Residue replacements in a minibinder against a DUF3231 family protein

The target is a DUF3231 family protein from Eubacteriales, possibly a single domain of it.

Target sequence: MISTLSRIIDQLQNIGATPQELQTKISVSEVWHLWELTSARYDALQETQFLEKLCEDGDFKIVIASGINTLKEQVERKEKIMVKYGIPLPERPPSNTSFFEKSHEINDRYIYRQIFRGIQGFLHIHIGSVSQATDPNMRKLFIDLLKEEVNIFDSFAEYGKLKNWVECPPSLRS

Starting binder sequence: SRAERRLARFIDARREEVLERLRRFFRRLARQVDDPEDRRRIYEQYEVLVRHVERRFRDGFRLMLRIIRRRR

Backbone model:
Amino acid sequence: MISTLSRIIDQLQNIGATPQELQTKISVSEVWHLWELTSARYDALQETQFLEKLCEDGDFKIVIASGINTLKEQVERKEKIMVKYGIPLPERPPSNTSFFEKSHEINDRYIYRQIFRGIQGFLHIHIGSVSQATDPNMRKLFIDLLKEEVNIFDSFAEYGKLKNWVECPPSLRS
Amino acid sequence: SRAERRLARFIDARREEVLERLRRFFRRLARQVDDPEDRRRIYEQYEVLVRHVERRFRDGFRLMLRIIRRRR
Repeated sequence: MISTLSRIIDQLQNIGATPQELQTKISVSEVWHLWELTSARYDALQETQFLEKLCEDGDFKIVIASGINTLKEQVERKEKIMVKYGIPLPERPPSNTSFFEKSHEINDRYIYRQIFRGIQGFLHIHIGSVSQATDPNMRKLFIDLLKEEVNIFDSFAEYGKLKNWVECPPSLRS
Repeated sequence: SRAERRLARFIDARREEVLERLRRFFRRLARQVDDPEDRRRIYEQYEVLVRHVERRFRDGFRLMLRIIRRRR
């Protein structure tokens, strides 16, 4: 009943809505957050694809590839909503970020730490987006993205511990 | 207007935060690389992305201004 009612409500709220009508429901702040989140995900996708090319560890390659697929799906979700609301998409970063031969000094631990820093940054961005959301469609999107980021953070942190790539603080007891 | 000035300050703060993150990423990457030619390419890519970020924030600000002015 609840999921069926939710689907019916979604249909009724969106039936016949033009981009101009949807634009009356979204705040300037929400438009900006959606714009910035999409732009940041374009950048994260490009950076992660660059780091994937440098990765050597077989299971880490699989983890990164899975992350890239998640980033692509999140970008597509944001782009679909922006088009629905008549919001122009931001420009993607310039192509071809492979600009040097692999260095002996760029290892998988370094790659892990760069990706982890990215995930940490997105936690803060998503919290900000959720806290100011007033449109139900935007709030749902931002909440879903925050939940996904929390889960990604937790899983990636545990993966790094298993690989000994995390600098753990001293434990309360040794 | 007051609202537009507030928007400009907000967007400028976000731009500075993004540029700082970009600088940190490329600085860390450059430290990992001994080859001077590779280090030069890293800094060249950084410059390309700085220009892209500057352009993007300018376009985003113009978009927000159009939205605000359209609702008057």

Every structure and binding outcome described here is a computational prediction, not a measurement.

Step 1 makes two replacements, R14Y and F25N, in the first helix of the starting binder, which serves as the reference. Arg14 forms a salt bridge with the target's Glu36, and Phe25 rests against the target's Gln114. Predicted binding is much weaker, and neither replacement is kept. Tyr14 lies against the target's Trp32 and Glu36 but cannot supply a positive charge, while the short Asn25 only grazes the target's Arg117. Either the lost ion pair or the lost reach could be responsible.

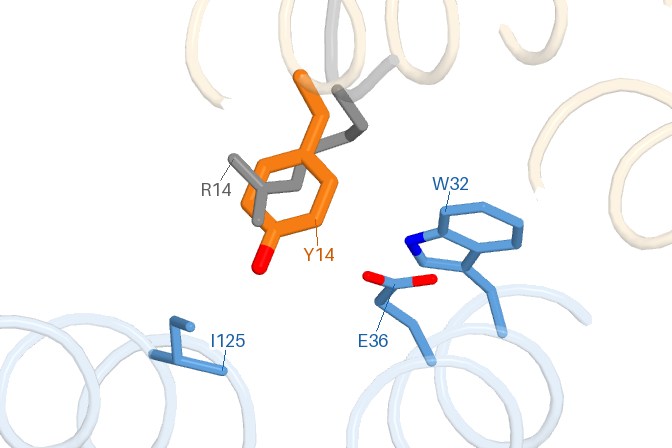
R14Y beside the target's Trp32, Glu36 and Ile125, with the old side chain in gray, the new one in orange and target residues in blue. The close-ups each come from a single predicted structure, whose polar contacts are dashed; the discussion ignores those that don't recur across predictions.

Step 2 pairs L29K in the first helix with G60A in the second. Leu29 sits among the target's Phe50, Phe99 and Phe100 and makes a backbone hydrogen bond to its Tyr110. Gly60 just brushes the target's Trp32 and Trp35. The variant is expected to be a far weaker binder and is dropped. It has no reliable placement on the target, so its contacts cannot be read. A charged lysine among aromatic rings is a plausible cause, though the added methyl at position 60 might also crowd the tryptophans.

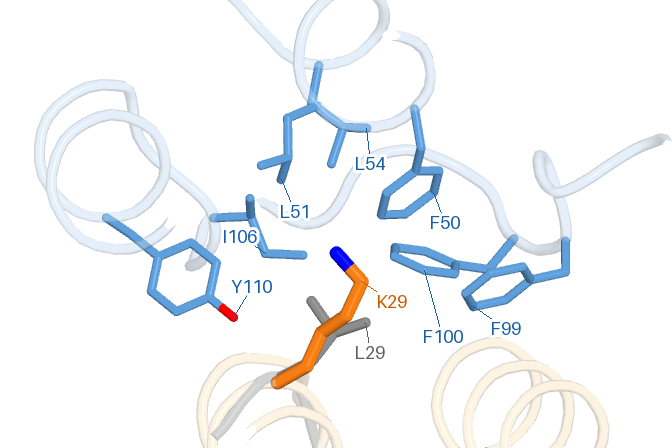
L29K laid onto the earlier pose, near target residues including Phe50, Phe99, Phe100 and Tyr110.

Step 3 is I11V, which shortens a first-helix side chain that leans on the target's Trp32. Predicted binding is essentially unchanged, and the reference keeps Ile11. Valine reaches the same tryptophan, which suggests that the extra carbon of isoleucine adds little here.

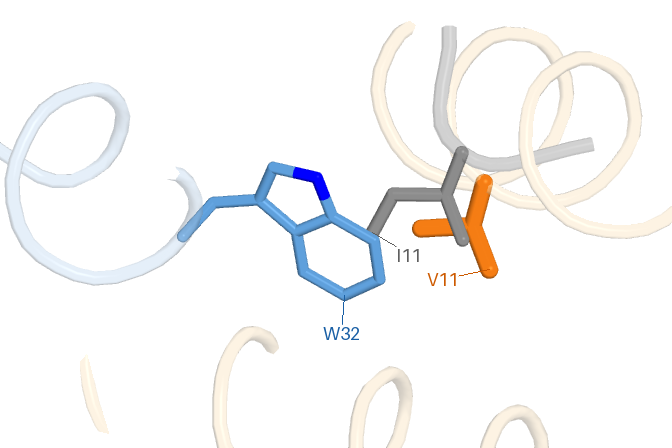
I11V next to the target's Trp32.

In step 4, D38R reverses a charge early in the second helix, where Asp38 contacts the target's Phe100. The result is much weaker predicted binding, so Asp38 stays. The model cannot dock this variant with confidence. A long, positive side chain may fit poorly beside the target loop that carries Lys102, but there are no dependable contacts to confirm this.

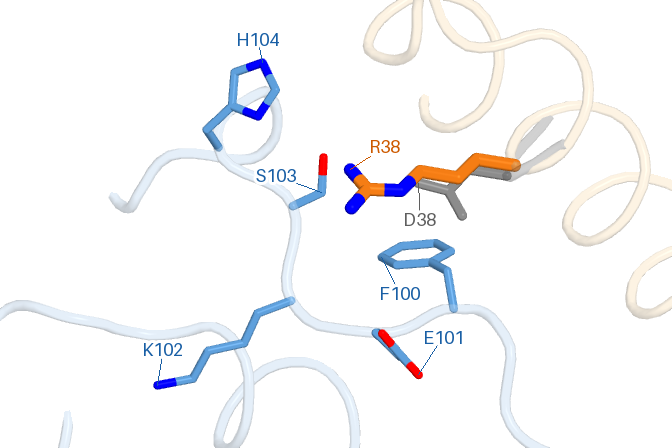
D38R with the target's Phe100, Glu101, Lys102, Ser103 and His104.

Step 5 tries F25H alone, at the first-helix position where phenylalanine lies against the target's Gln114. This design is expected to be a much stronger binder and becomes the reference. His25 keeps the contact with Gln114, adds one with the target's Glu47, and hydrogen-bonds to both. Farther off, the binder's Arg70 gains a hydrogen bond to the target's Gln23. The likely explanation is that histidine offers a ring with nitrogens able to satisfy polar neighbors. Phenylalanine has no such groups, and the asparagine of step 1 is polar but perhaps too short.

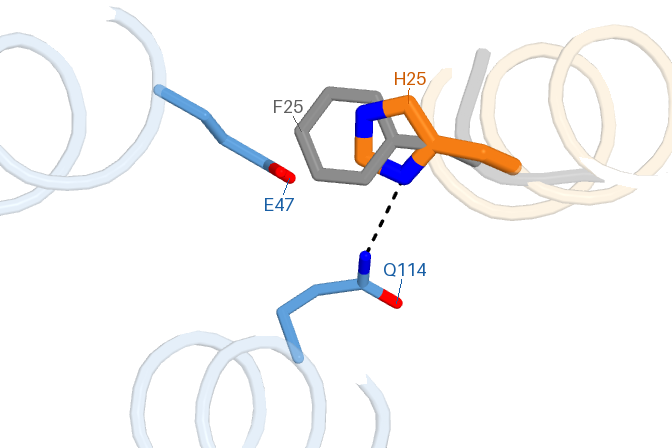
F25H with the target's Glu47 and Gln114.

Step 6 combines D38F and I67L, near opposite ends of the second helix. Asp38 lies against the target's Phe100, and Ile67 against its Gln23 and Val31. Binding is predicted to be weaker, and the reference stands. Phe38 spreads over the target's Phe99, Lys102, Ser103 and Ile106. Leu67 keeps Val31 but loses Gln23, and the binder's Arg71 loses its hydrogen bond to the Gln23 backbone. Loosening at that end may outweigh the new contacts, or the large ring may itself be unfavorable; the pair does not separate these possibilities.

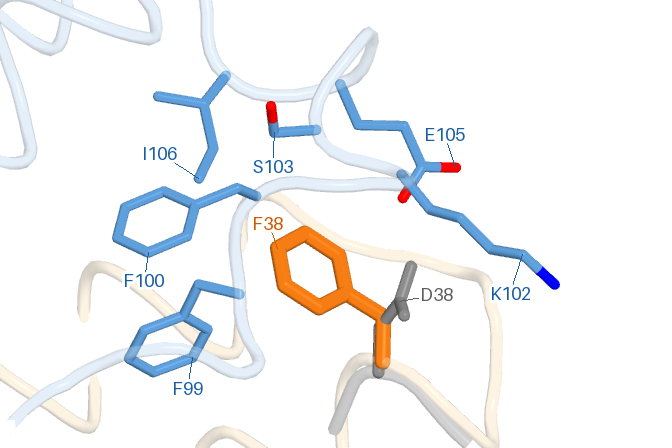
D38F near target residues including Phe99, Phe100, Lys102, Ser103 and Ile106.

Step 7 introduces D35Y in the loop between the binder's helices, where Asp35 has only a glancing contact with the target's Glu105. A weaker binder is expected, and the replacement is discarded. Tyr35 finds no lasting partner on the target, so the contacts do not explain the decline. Aspartate often stabilizes the start of a helix, and it may do so here.

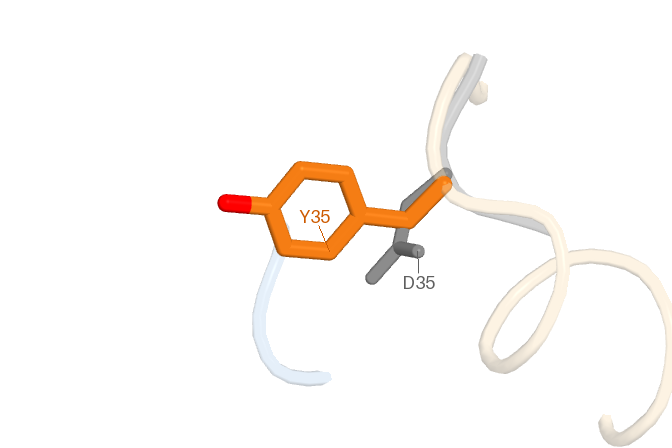
D35Y, with no target residue close enough to be drawn.

Step 8 makes V33H in the same loop and Q45L in the second helix. Val33 touches the target's Ile106, while Gln45 lies along its Asn96 and Phe99. Predicted binding becomes far weaker, and both are set aside. No trustworthy arrangement of the complex emerges. Histidine may be too bulky and polar for the valine's place, or leucine may suit the partly polar surroundings of position 45 poorly. Neither is tested alone.

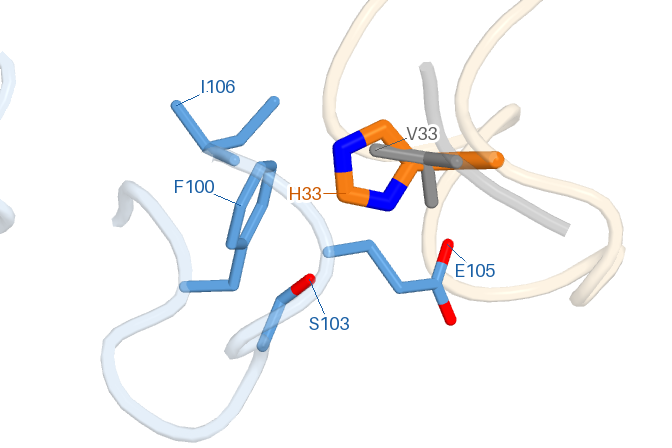
V33H laid onto the earlier pose, with the target's Phe100, Ser103, Glu105 and Ile106.

Step 9 is F26Y, at a first-helix position with no consistent contact to the target. The variant is expected to bind about as well as the reference, which keeps Phe26. Tyrosine makes no persistent contact either, so its hydroxyl appears to be tolerated without being used.

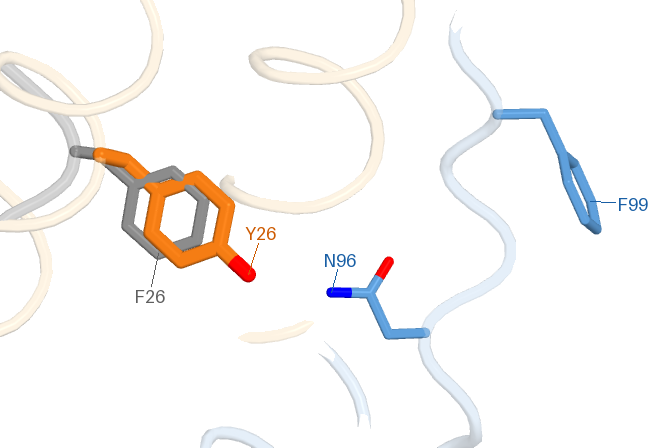
F26Y with the target's Asn96 and Phe99.

In step 10, Q32M changes the end of the first helix, where Gln32 rests on the target's Tyr110. Predicted binding is weaker, so Gln32 remains. Methionine keeps Tyr110 and also reaches the target's Glu105 and Ile106. Elsewhere, the binder's His25 gains a hydrogen bond to Tyr110, while its Arg70 loses the one to the target's Gln23. These changes give no clear cause, and they show that a side chain can touch more of the target without improving the prediction.

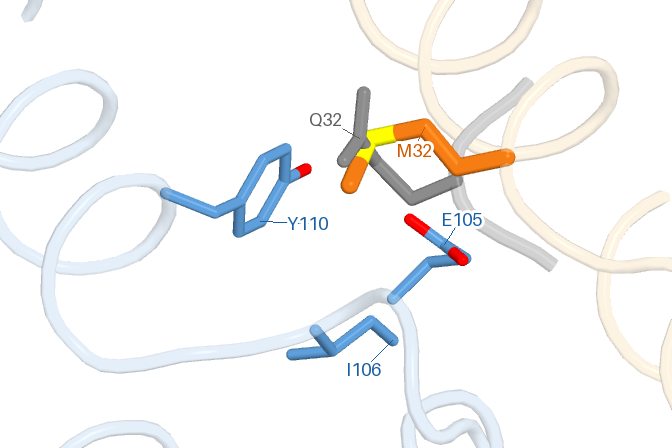
Q32M with the target's Glu105, Ile106 and Tyr110.

Step 11 applies R56W midway along the second helix. Arg56 lies against the target's Ser39, hydrogen-bonds to it, and forms a salt bridge with the target's Asp43. The variant is expected to be a much weaker binder and is not carried forward. Its position on the target is too uncertain to interpret. Tryptophan cannot replace the charge pairing, and its rigid rings probably fit badly where a flexible arginine reaches polar partners.

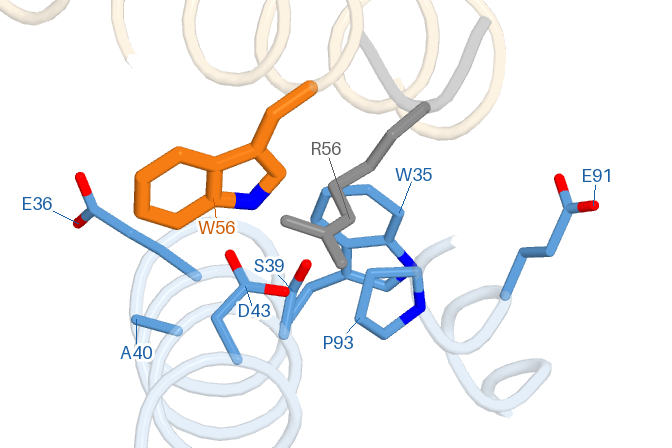
R56W among target residues including Trp35, Glu36, Ser39 and Asp43.

Step 12 returns to position 26 with F26L, replacing a phenylalanine that has no regular partner on the target. Here predicted binding is weaker, and Phe26 is retained. Leucine makes no stable contact either, but the binder's His25 loses its hydrogen bond to the target's Glu47, and its His52 loses contact with the target's Glu91. Since tyrosine is tolerated and leucine is less so, an aromatic ring may support the binder's own structure and help position its neighbors.

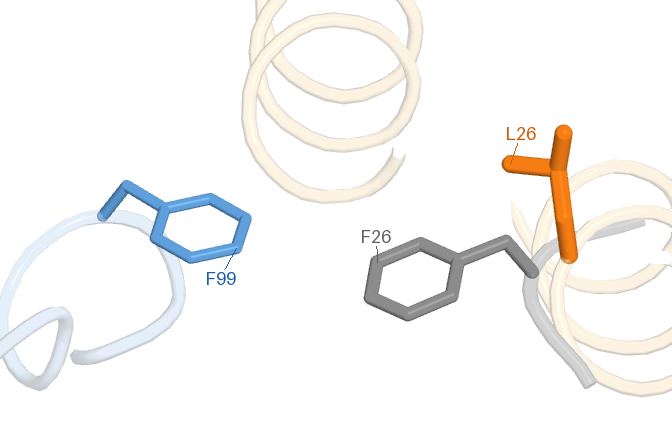
F26L with the target's Phe99.

Step 13 makes Q45R and H52F in the second helix. Gln45 contacts the target's Asn96 and Phe99, and His52 lies along the target loop from Glu91 to Pro94. The design is expected to be a stronger binder and becomes the reference, with His25 still in place. Arg45 keeps the glutamine's contacts and adds hydrogen bonds to the target's Gln46 and to the backbone of its Pro94 and Ser95. Phe52 covers the same loop as histidine did. The binder's Leu49 also comes against Pro94, and its Arg56 against the target's Trp35.

Arginine's reach and hydrogen-bond donors plausibly suit an exposed loop backbone, which the leucine of step 8 could not bond to. Phenylalanine, for its part, is a good match for proline rings. The credit cannot be divided between the two replacements.

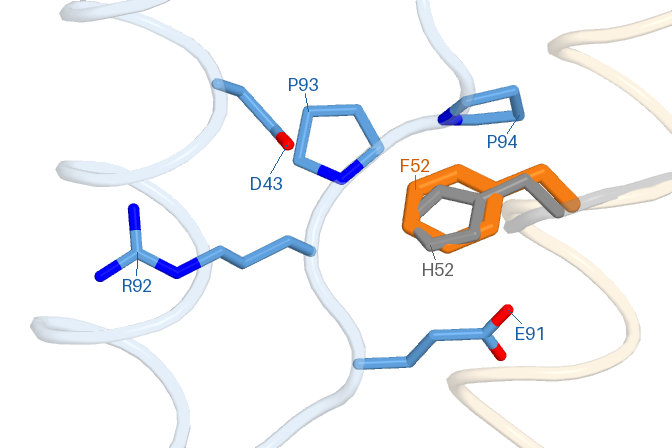
H52F with the target's Asp43, Glu91, Arg92, Pro93 and Pro94.

Step 14 is I42T, at a second-helix position where isoleucine nestles against the target's Phe99 and Phe100. Predicted binding is far weaker, and Ile42 stays. Thr42 leaves both rings and only skims the target's Glu101. The binder's His25 turns to Phe99 and gives up its hydrogen bonds to the target's Glu47 and Gln114. A smaller, polar side chain probably fails to hold the aromatic pair, allowing the surrounding interface to rearrange.

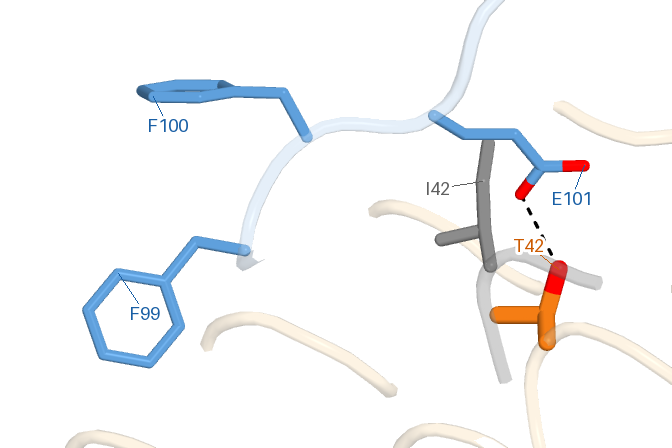
I42T with the target's Phe99, Phe100 and Glu101.

Step 15 combines I11V with I42T. In the reference, Ile11 touches the target's Trp32 and Ile42 its Phe99 and Phe100. This variant too is expected to be a much weaker binder, and it is rejected. The binder shifts on the target: Val11 still meets Trp32, but Thr42 has no lasting contact, and His25 again trades Glu47 and Gln114 for Phe99. Because I11V alone is neutral on the starting design and I42T alone is damaging, threonine is the likely cause.

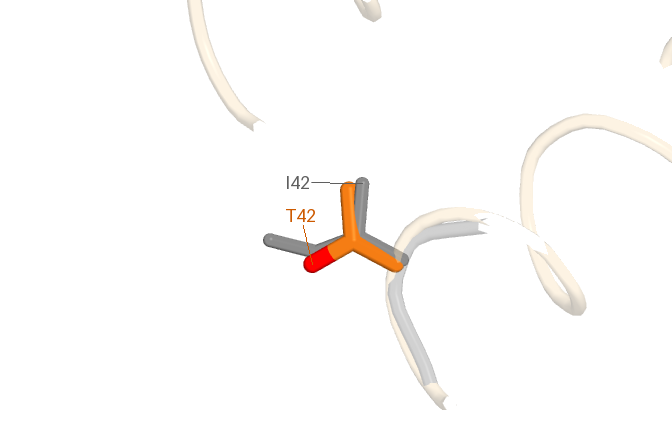
I42T, with the old binder laid onto the new pose and no target residue close enough to be drawn.

Step 16 joins I42T to I68L. Ile42 contacts the target's Phe99 and Phe100, and Ile68, near the end of the second helix, contacts its Val28. Much weaker binding is predicted, and the reference is unchanged. Leu68 preserves the contact with Val28, whereas Thr42 merely brushes the target's Glu101 and the binder's His25 loses the same hydrogen bonds. The pattern matches I42T alone, so it says little about leucine beyond its failure to compensate.

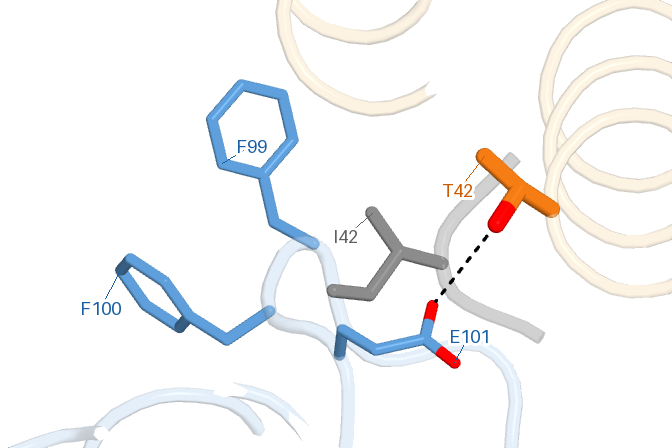
I42T beside the target's Phe99, Phe100 and Glu101.

Step 17 is D38Q. In the current reference, Asp38 sits at the fringe of the target's Phe100 and Ser103. Predicted binding stays about level, and Asp38 is kept. Gln38 rests on Phe100 and hydrogen-bonds to the backbone of the target's Glu101, which also gains a salt bridge with the binder's Arg41. However, the binder's Leu29 and Ile42 lose contact with the target's Phe99, so gains and losses may cancel. Taken with steps 4 and 6, this suggests that a modest polar side chain fits here more readily than a large or positive one.

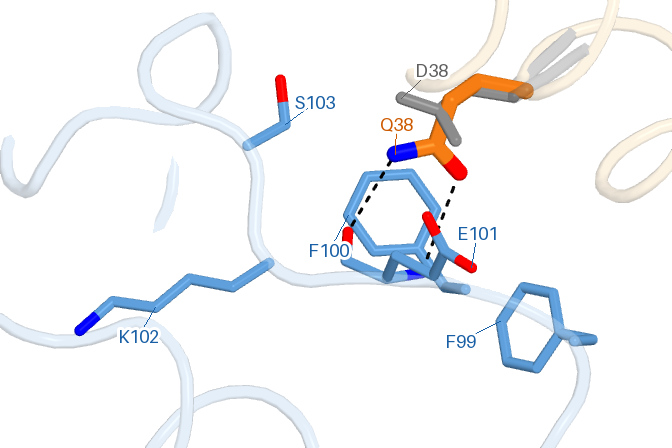
D38Q with the target's loop from Phe99 to Ser103.

Step 18 tries F26Y on the current reference, in which Phe26 lightly touches the target's Phe99. There is no appreciable change in predicted binding, and the replacement is not adopted. Tyr26 just reaches the target's Glu47. The binder's Arg41 gains a hydrogen bond to the Phe99 backbone, while its Leu29 and Arg45 lose contact with that residue. As in step 9, either aromatic ring seems to serve.

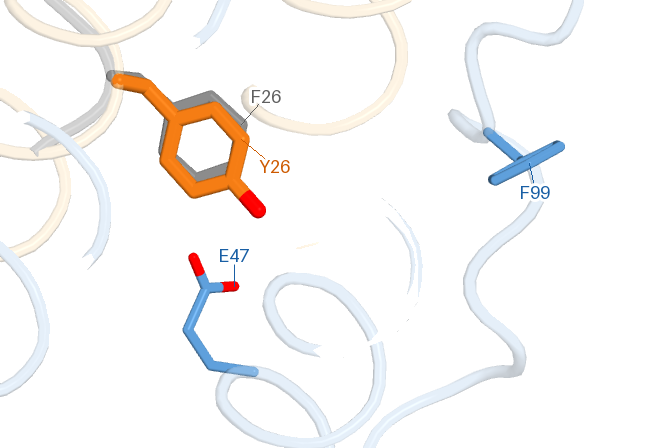
F26Y with the target's Glu47 and Phe99.

The best design is the reference from step 13, carrying F25H, Q45R and H52F. It is expected to be a much stronger binder than the starting design, and its interface is modelled with confidence.

Final binder sequence: SRAERRLARFIDARREEVLERLRRHFRRLARQVDDPEDRRRIYERYEVLVRFVERRFRDGFRLMLRIIRRRR

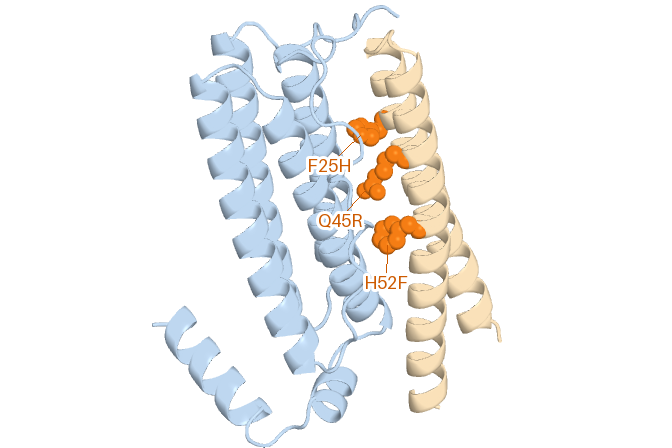
The whole final complex, with the target in pale blue, the binder in pale orange and the side chains that differ from the start as orange spheres.

The predictions favor a binder that covers this target's aromatic patches with hydrophobic side chains and meets the polar groups between them with well-placed hydrogen bonds. The target's Phe99 and Phe100 call for a nonpolar residue such as isoleucine at binder position 42, with Leu29 alongside. Its Glu47 and Gln114 favor histidine at position 25, the clearest single gain. Its loop from Glu91 to Asn96 is best served by Arg45 and Phe52 together, and its Ser39 and Asp43 by arginine at position 56.

The rest of the modelled interface is less well tested. The binder's Phe10, Ile11, Phe57 and Met64 surround the target's Trp32, and its Arg14 pairs with the target's Glu36. At the binder's C-terminal end, Met64, Ile67 and Ile68 cover the target's Val28 and Val31, while Arg70 and Arg71 hydrogen-bond to the target's Gln23.

Within the binder, the predictions favor keeping an aromatic ring at position 26, glutamine at 32, aspartate at 35, and aspartate or glutamine at 38. They argue against threonine at 42, tryptophan at 56 and arginine at 38, and less directly against a charge at 29. Extra contacts alone are not enough, and the variants that lose the hydrogen bonds from His25 are consistently predicted to bind more weakly.